Student: How does an antibody grip a site that mixes aromatic rings with glycine backbone and small polar side chains? It has to cover greasy surface while satisfying hydrogen-bonding groups. The target is a cyclophilin-like domain-containing protein from Erysipelotrichaceae.

Target sequence: MLLCGCAGTQNEMAEKGKEMKKEMELCINGEQSMVRWEENETVSGLMDMLDEEGPIDISMHLYGGFEQVGDLGRDLISSDKRITTSPGDIVLYQGNQIVVFFGSNTWEYTRLGTITDGSQQKLEADDVTISLKKRD

Starting antibody Fv: VH: QVQLVQSGAEVKKPGASVKVSCKAFGYTFTDYYIHWVRQAPGQGLEWVGWINAGAGYTKYAQKFQGRVTMTRDTSISTAYMELSRLRSDDTAVYYCARLSAEPGKRGMDVWGQGTMVTVSS VL: DIQMTQSPSSVSASVGDRVTIACRASQDISNQLNWYQQRPGKAPQLLIYAASNLHSGVPSRFSGSGSGTDFTLTINSLQPEDFATYYCQQFYGYPWTFGGGTKLEIK

Modelled complex:
């Protein structure tokens, strides 16, 4: 298993004083996925959680043939809206479950991000673990 | 009123094709999957496949792969199932059914009335 | 394919009786199982989803239980409208498959 690590020497941002950004990274079974993250309160809350606890691993469960579902282990502030998901979409369901799609559904969700490199195909499997961390 | 209304009965000869329609009423058609399930006379239920009414992608049971095509027309809220190279053992009632969109449910919560397809020489 | 085995294939019972119908999966499907009722000449109707949850409008005399491979549908105090065929159906893996059905007949 390779560790999730888009190690980057991202470095210059301390000089802006008020805006220092670290991007969140997603790995599926230890392999990095390229994700476009939303800019909303919920993603900010998730990033705060990673600051406090470090990287997290989430055991996922294949459900109904469209998605992987994992328990985040706590509630985040959410802003659910009726949306239609697409393969690669990452959402929060009921404030405490991360759902990653390889299919589609229309329901009340809060968007977190979207996989942009097609790696959601890896989700059509048993025994999927995702990992979230802030980039070093 | 939420309902699915299917096209009428068909009588076909072996080797022909049949296309059954399933029109949705009373809900947002593109928010749901439509499943197709068949039932031979006096027999149980058999899953044929599904179509995502919004995105248009499909999944078929392997035994029908290559003979079945599912499509939809979102402008008239209608799903279709076409089965080709018909055989006598394709004689059945063909149902369309809507899959619940609620996470945690993967139940077919609205069914069409069924379309009898008879294949005889 | 995941095989779903129902038993019994038929059962005779009287109004007011309690009836139990079994469904067994050929592999662990967690709770990813539905139950349907089909009255003669009619389309199936959803009764129970995800093993144990009543679909909206279904009378409380119906209940579902089980997880893994063994599942049960129970009907307490049968009513005349309950005489029908009952199917279990798994949604864990493709193709989605149904049990062979259990026909509940009036005694």
């Amino acid at each position: 298993m390779l560790l999730c690590g888009c190690a980057g020497t991202q470095n210059e941002m301390a000089e802006k004083g008020k805006e220092m950004k670290k991007e969140m990274e997603l790995c599926i079974n230890g392999e990095q996925s390229m994700v476009r993250w939303e800019e909303n309160e919920t993603v900010s809350g998730l990033m705060d959680m990673l600051d406090e606890e470090g990287p997290i691993d989430i055991s996922m469960h294949l459900y109904g043939g469209f998605e992987q579902v994992g328990d985040l282990g706590r509630d985040l502030i959410s802003s659910d809206k009726r949306i239609t998901t697409s393969p690669g979409d990452i959402v929060l369901y009921q404030g405490n479950q991360i759902v990653v799609f390889f299919g589609s559904n229309t329901w009340e969700y809060t968007r977190l991000g979207t996989i942009t490199d097609g790696s959601q195909q890896k989700l059509e499997a048993d025994d999927v673990t995702i990992s979230l961390k802030k980039r070093d | 009123q939420v309902q699915l209304v299917q096209s009428g009965a068909e009588v076909k000869k072996p080797g022909a094709s049949v296309k059954v329609s399933c029109k949705a009423f009373g809900y947002t058609f593109t928010d749901y999957y439509i499943h197709w399930v068949r039932q031979a006379p006096g027999q149980g239920l058999e899953w044929v496949g599904w179509i995502n009414a919004g995105a248009g992608y499909t999944k078929y049971a392997q035994k029908f792969q290559g003979r079945v095509t599912m499509t939809r027309d979102t402008s008239i809220s209608t799903a279709y199932m076409e089965l080709s190279r018909l055989r006598s053992d394709d004689t059945a009632v063909y149902y369309c059914a809507r899959l619940s969109a609620e996470p945690g449910k993967r139940g077919m919560d609205v069914w069409g009335q069924g379309t009898m397809v008879t294949v005889s020489s | 394919d995941i095989q779903m085995t129902q038993s019994p294939s038929s059962v005779s019972a009287s109004v007011g009786d309690r009836v139990t119908i079994a469904c067994r999966a050929s592999q662990d499907i967690s709770n990813q199982l539905n139950w349907y009722q089909q009255r003669p000449g009619k389309a199936p109707q959803l009764l129970i989803y995800a093993a144990s949850n009543l679909h909206s409008g279904v009378p409380s005399r119906f209940s579902g239980s089980g997880s893994g491979t063994d599942f049960t549908l129970t009907i307490n105090s049968l009513q005349p409208e309950d005489f029908a065929t009952y199917y279990c159906q798994q949604f864990y893996g493709y193709p989605w498959t149904f049990g062979g059905g259990t026909k509940l007949e009036i005694k």

Tutor: The structures and binding changes discussed here are computed predictions rather than observations. H: and L: mark the antibody's heavy and light chains, each numbered sequentially, and residues without a prefix belong to the target.

Student: What do H:Y33N, H:G54S and L:Y94S do?

Tutor: Together they are expected to enhance affinity, and this design becomes the parent sequence. In CDR-H1, asparagine gives up tyrosine's packing against F66 but keeps the hydrogen bond to the S104 backbone. In CDR-H2, serine hydrogen-bonds to T84, where glycine has no steady contact. L:S94 in CDR-L3 only grazes G65. H:N52 also gains a bond to T106, and H:W50 settles against G103 and S104. No mutation can be credited alone.

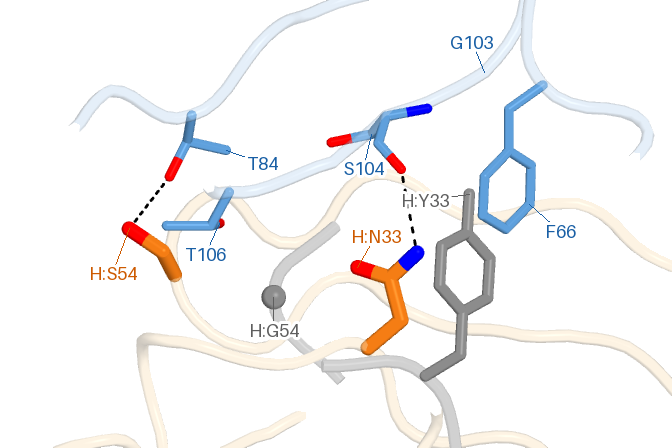
H:Y33N and H:G54S near F66, T84 and S104, with old side chains gray, new ones orange and target residues blue. The close-ups each come from a single predicted structure, whose polar contacts are dashed; only those that persist from model to model count as bonds in the text.

Student: What about H:S54G with H:E102P?

Tutor: That design is inferior by the score, so the parent sequence stays. Removing the serine hydroxyl removes the T84 bond. Proline in CDR-H3 lies against W107 as glutamate does, but neighboring H:A101 loses its backbone bond to N105. Either loss may matter.

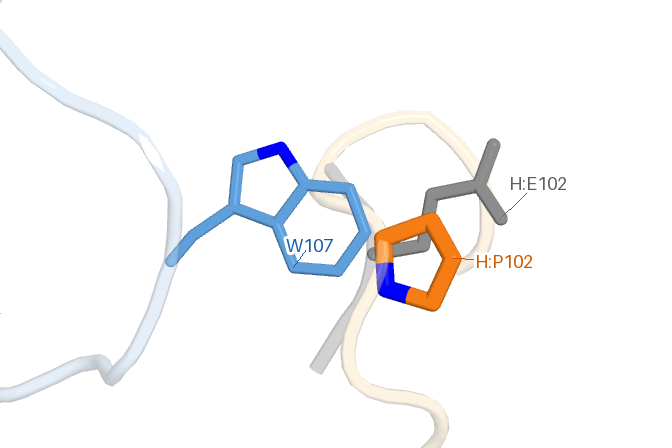
H:E102P beside W107.

Student: And H:N52T, H:E102R and L:Y92F?

Tutor: The modelled interaction gets weaker. Threonine in CDR-H2 still touches S104 but lacks asparagine's hydrogen bonds to S104 and T106. Phenylalanine in CDR-L3 stays against L62 but has no hydroxyl for D126, and the backbone bond to G65 goes too. Arginine preserves the W107 contact, so lost polar pairing seems the likelier cause.

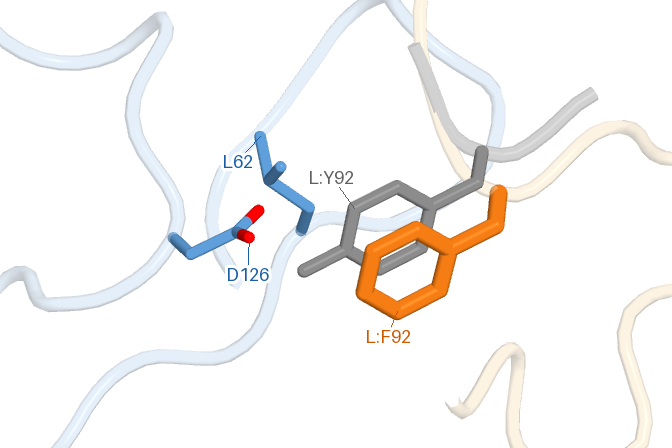
L:Y92F with L62 and D126.

Student: How do H:N52L, H:G104F and L:W96F fare?

Tutor: They give a far poorer predicted binder. Leucine is about asparagine's size but cannot make its hydrogen bonds. In CDR-L3, phenylalanine lacks tryptophan's ring NH and loses the bond to the G64 backbone, along with contact to F66. H:F104 in CDR-H3 adds packing against Y63, V69, Y93 and Q97, which apparently does not compensate.

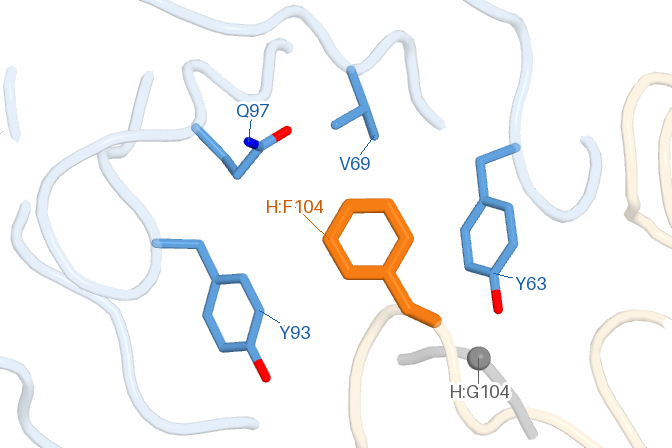
H:G104F among Y63, V69, Y93 and Q97.

Student: What follows from H:A55D, H:L99S and H:E102P?

Tutor: This design is much less likely to bind, by the model. Aspartate in CDR-H2 meets T84 more fully than alanine and bonds to S104, but H:N33 loses its own bond to that residue's backbone. Serine in CDR-H3 gives up leucine's contact with F66, plausibly leaving the ring less covered. Proline again retains W107.

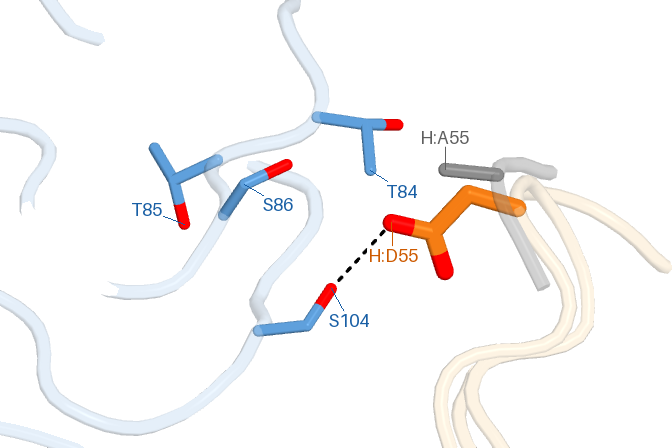
H:A55D near T84, S86 and S104.

Student: Suppose the mutations are H:N52R, H:Y57V and L:Y92G?

Tutor: They are expected to reduce affinity greatly. The model finds no reliable placement, so the new contacts are unknown. In the parent sequence, H:N52 bonds to S104 and T106, H:Y57 in CDR-H2 covers S86 and P87, and L:Y92 meets L62 and D126. Removing both rings while introducing a long, charged arginine could disrupt all these patches.

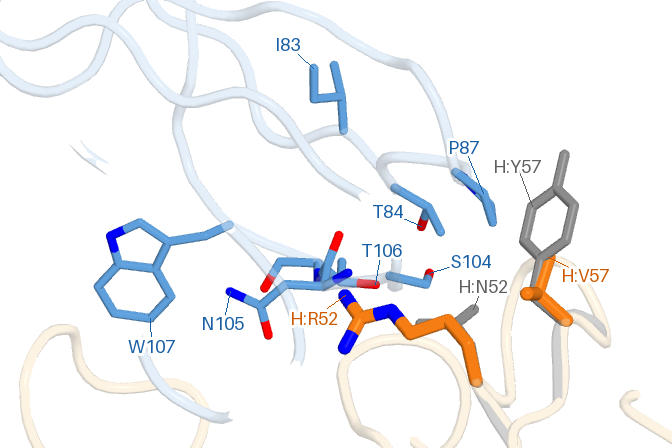
H:N52R and H:Y57V laid onto the parent's pose, near P87, S104 and T106.

Student: What about H:A101P and L:S30Y?

Tutor: The pair makes a better predicted binder, and both mutations are carried forward. Proline in CDR-H3 keeps alanine's backbone bond to N105 and its packing against W107, and may stiffen the loop in a useful shape. Tyrosine in CDR-L1 reaches the target histidine H61, whereas the shorter serine has no steady partner. Either change could be responsible.

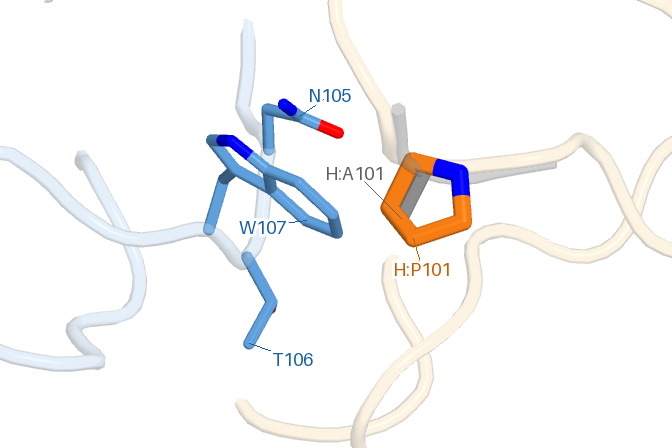
H:A101P beside N105, T106 and W107.

Student: And H:N52Y, H:R106V and L:Q32Y?

Tutor: By the score, that design is far inferior, and its pose is too uncertain to read. It replaces the hydrogen-bonding H:N52, the CDR-H3 arginine that lies against Y63 and F66 and pairs with E67, and the CDR-L1 glutamine that bonds to the L62 and G64 backbone. Tyrosines may be too bulky where these amides fit.

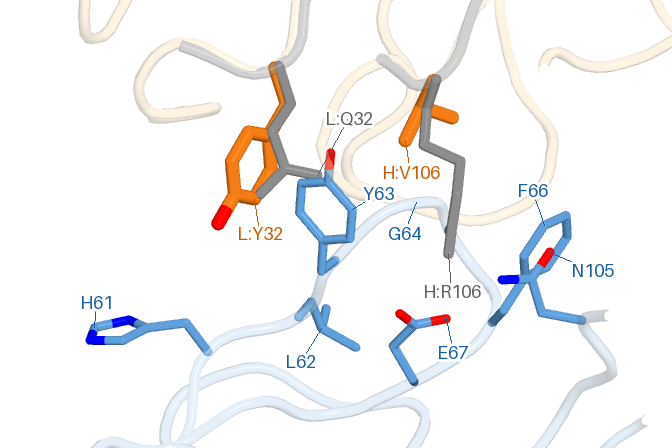
L:Q32Y and H:R106V superimposed on the parent's pose, near L62, Y63, G64, F66 and E67.

Student: How about H:P101L, H:P103W and L:Y92Q?

Tutor: The modelled interaction gets much weaker. Leucine touches T106 instead of W107 and loses the N105 bond. Farther along CDR-H3, tryptophan keeps proline's contacts with Y93 and W107 and adds V69 and Y109. Glutamine retains L62 but drops the D126 bond. The larger residues may displace CDR-H3, so touching more surface need not mean fitting better.

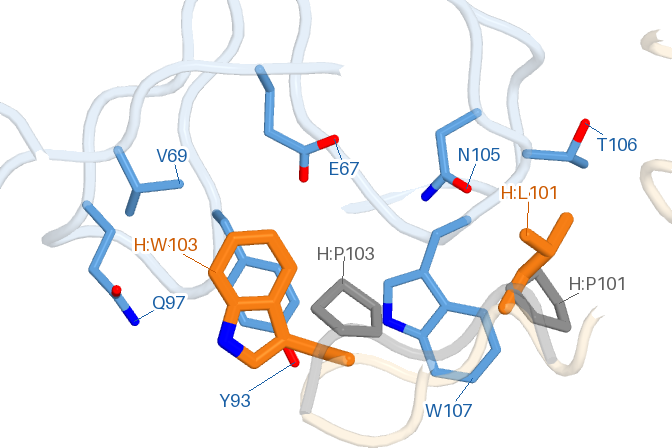
H:P103W and H:P101L with V69, Y93, N105, T106 and W107.

Student: What happens with H:S54K, H:L99I and H:P103M?

Tutor: They are expected to reduce affinity. Lysine touches T84 without serine's hydrogen bond. Isoleucine, though as greasy as leucine, branches differently and loses F66. Methionine keeps Y93 but trades W107 for Y63 and V69. Shape appears to matter as well as hydrophobicity.

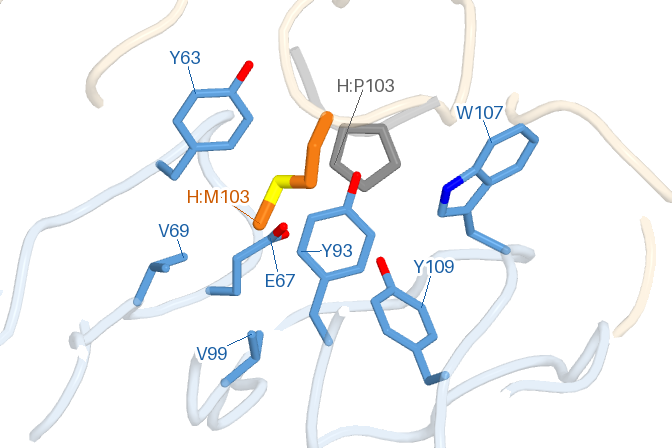
H:P103M among Y63, V69, Y93 and W107.

Student: And with H:G104L, H:K105Y and L:Q32S?

Tutor: The result is a poorer predicted binder. Leucine keeps the backbone bond to Y63 and adds packing there, while H:Y105, like the lysine it replaces, only brushes that residue. Serine seems too short for glutamine's bonds to L62 and G64, and L:F91 also loses its hold on Y63 and G65. That suggests a cost on the light-chain side.

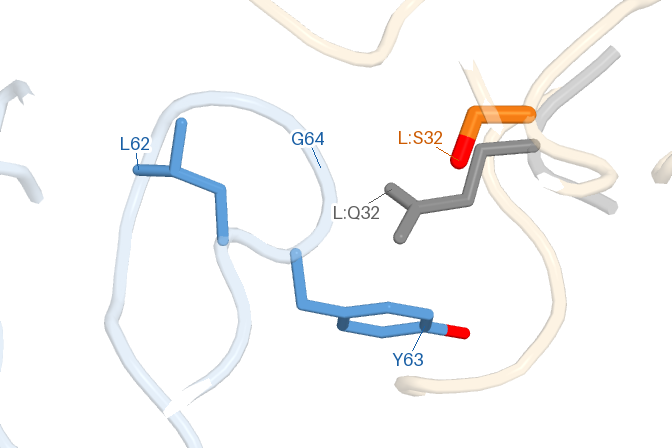
L:Q32S beside L62, Y63 and G64.

Student: What do H:D31N, H:W50L and H:G104L do?

Tutor: By the model, they make the antibody less likely to bind. Neutral asparagine in CDR-H1 touches R82 without aspartate's salt bridge. Leucine in CDR-H2 reaches F66 but does not span to G103 and S104 as the broad tryptophan does. This time H:L104 loses the backbone bond to Y63. These costs cannot be separated.

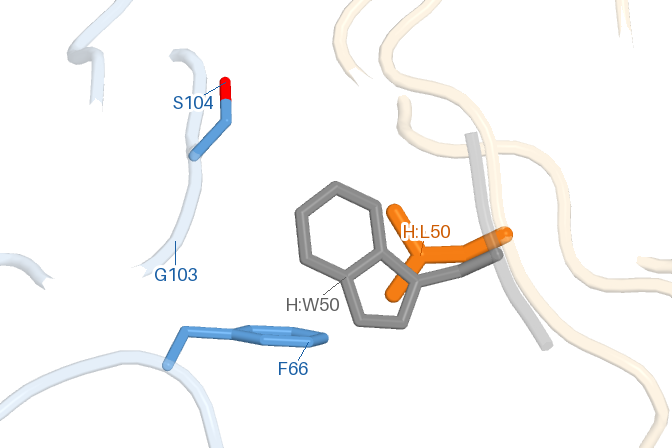
H:W50L with F66, G103 and S104.

Student: How does a design with H:N33D, H:R106E and L:Y30K compare?

Tutor: It is far inferior by the score. Aspartate loses the bond to the S104 backbone, perhaps because it lacks asparagine's donor group. Glutamate bonds to Y63 but loses F66 and the salt bridge, and its negative charge may repel E67. Lysine scarcely reaches H61, where tyrosine packs.

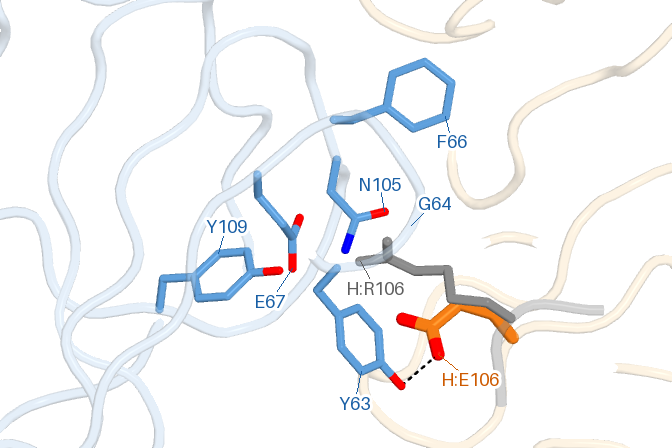
H:R106E near Y63, F66 and E67.

Student: What about H:P101Y with H:P103K?

Tutor: This is a much poorer predicted binder, with no dependable pose. In the parent sequence both prolines rest against W107, and H:P103 also meets Y93. Replacing them probably loosens the loop while bringing bulk and charge to an aromatic patch.

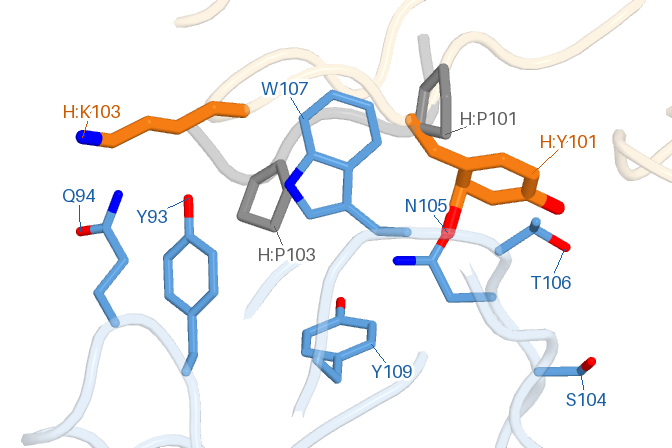
H:P101Y and H:P103K laid onto the parent's pose, near Y93, N105 and W107.

Student: And H:D31Y with H:R106L?

Tutor: The modelled interaction gets stronger, and both mutations are kept. Tyrosine still packs against R82, and leucine against Y63 and F66, yet the salt bridges to R82 and E67 disappear. The contacts alone do not explain the gain. Possibly uncharged side chains supply the packing at a lower cost of shedding water.

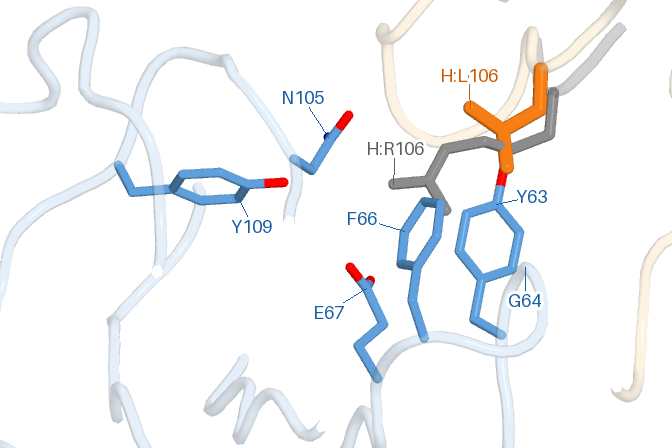
H:R106L near Y63, F66 and E67.

Student: Which design is best overall?

Tutor: That one, which is far superior to the start by the score and has a confidently predicted interface. It carries H:D31Y, H:Y33N, H:G54S, H:A101P, H:R106L, L:S30Y and L:Y94S.

Final sequence: VH: QVQLVQSGAEVKKPGASVKVSCKAFGYTFTYYNIHWVRQAPGQGLEWVGWINASAGYTKYAQKFQGRVTMTRDTSISTAYMELSRLRSDDTAVYYCARLSPEPGKLGMDVWGQGTMVTVSS VL: DIQMTQSPSSVSASVGDRVTIACRASQDIYNQLNWYQQRPGKAPQLLIYAASNLHSGVPSRFSGSGSGTDFTLTINSLQPEDFATYYCQQFYGSPWTFGGGTKLEIK

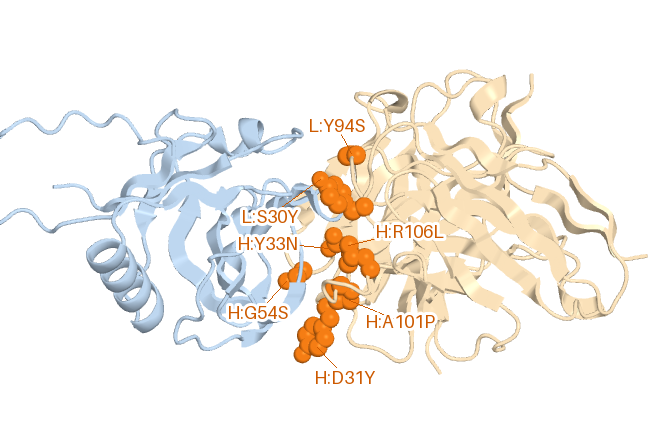
The whole final complex, with the target pale blue, the antibody pale orange and side chains that differ from the start as orange spheres.

Student: So what does this target want from a binder?

Tutor: The mutations come in groups, so preferences at single positions are inferences. The predictions favor compact hydrogen-bonding side chains facing T84, S104 and T106, namely H:S54, H:N33 and H:N52, with the rings of H:W50 and H:Y57 alongside. They favor L:Q32 and L:W96 as partners for the backbone around G64, and the hydroxyl of L:Y92 for D126.

For packing, they favor H:P101 and H:P103 against W107, leucine at H:106 against Y63 and F66, and tyrosines at H:31 and L:30 against R82 and H61. The starting salt bridges appear dispensable when packing is preserved. The predictions argue against acid near E67, large replacements for the CDR-H3 prolines, and giving up well-placed hydrogen bonds for extra bulk.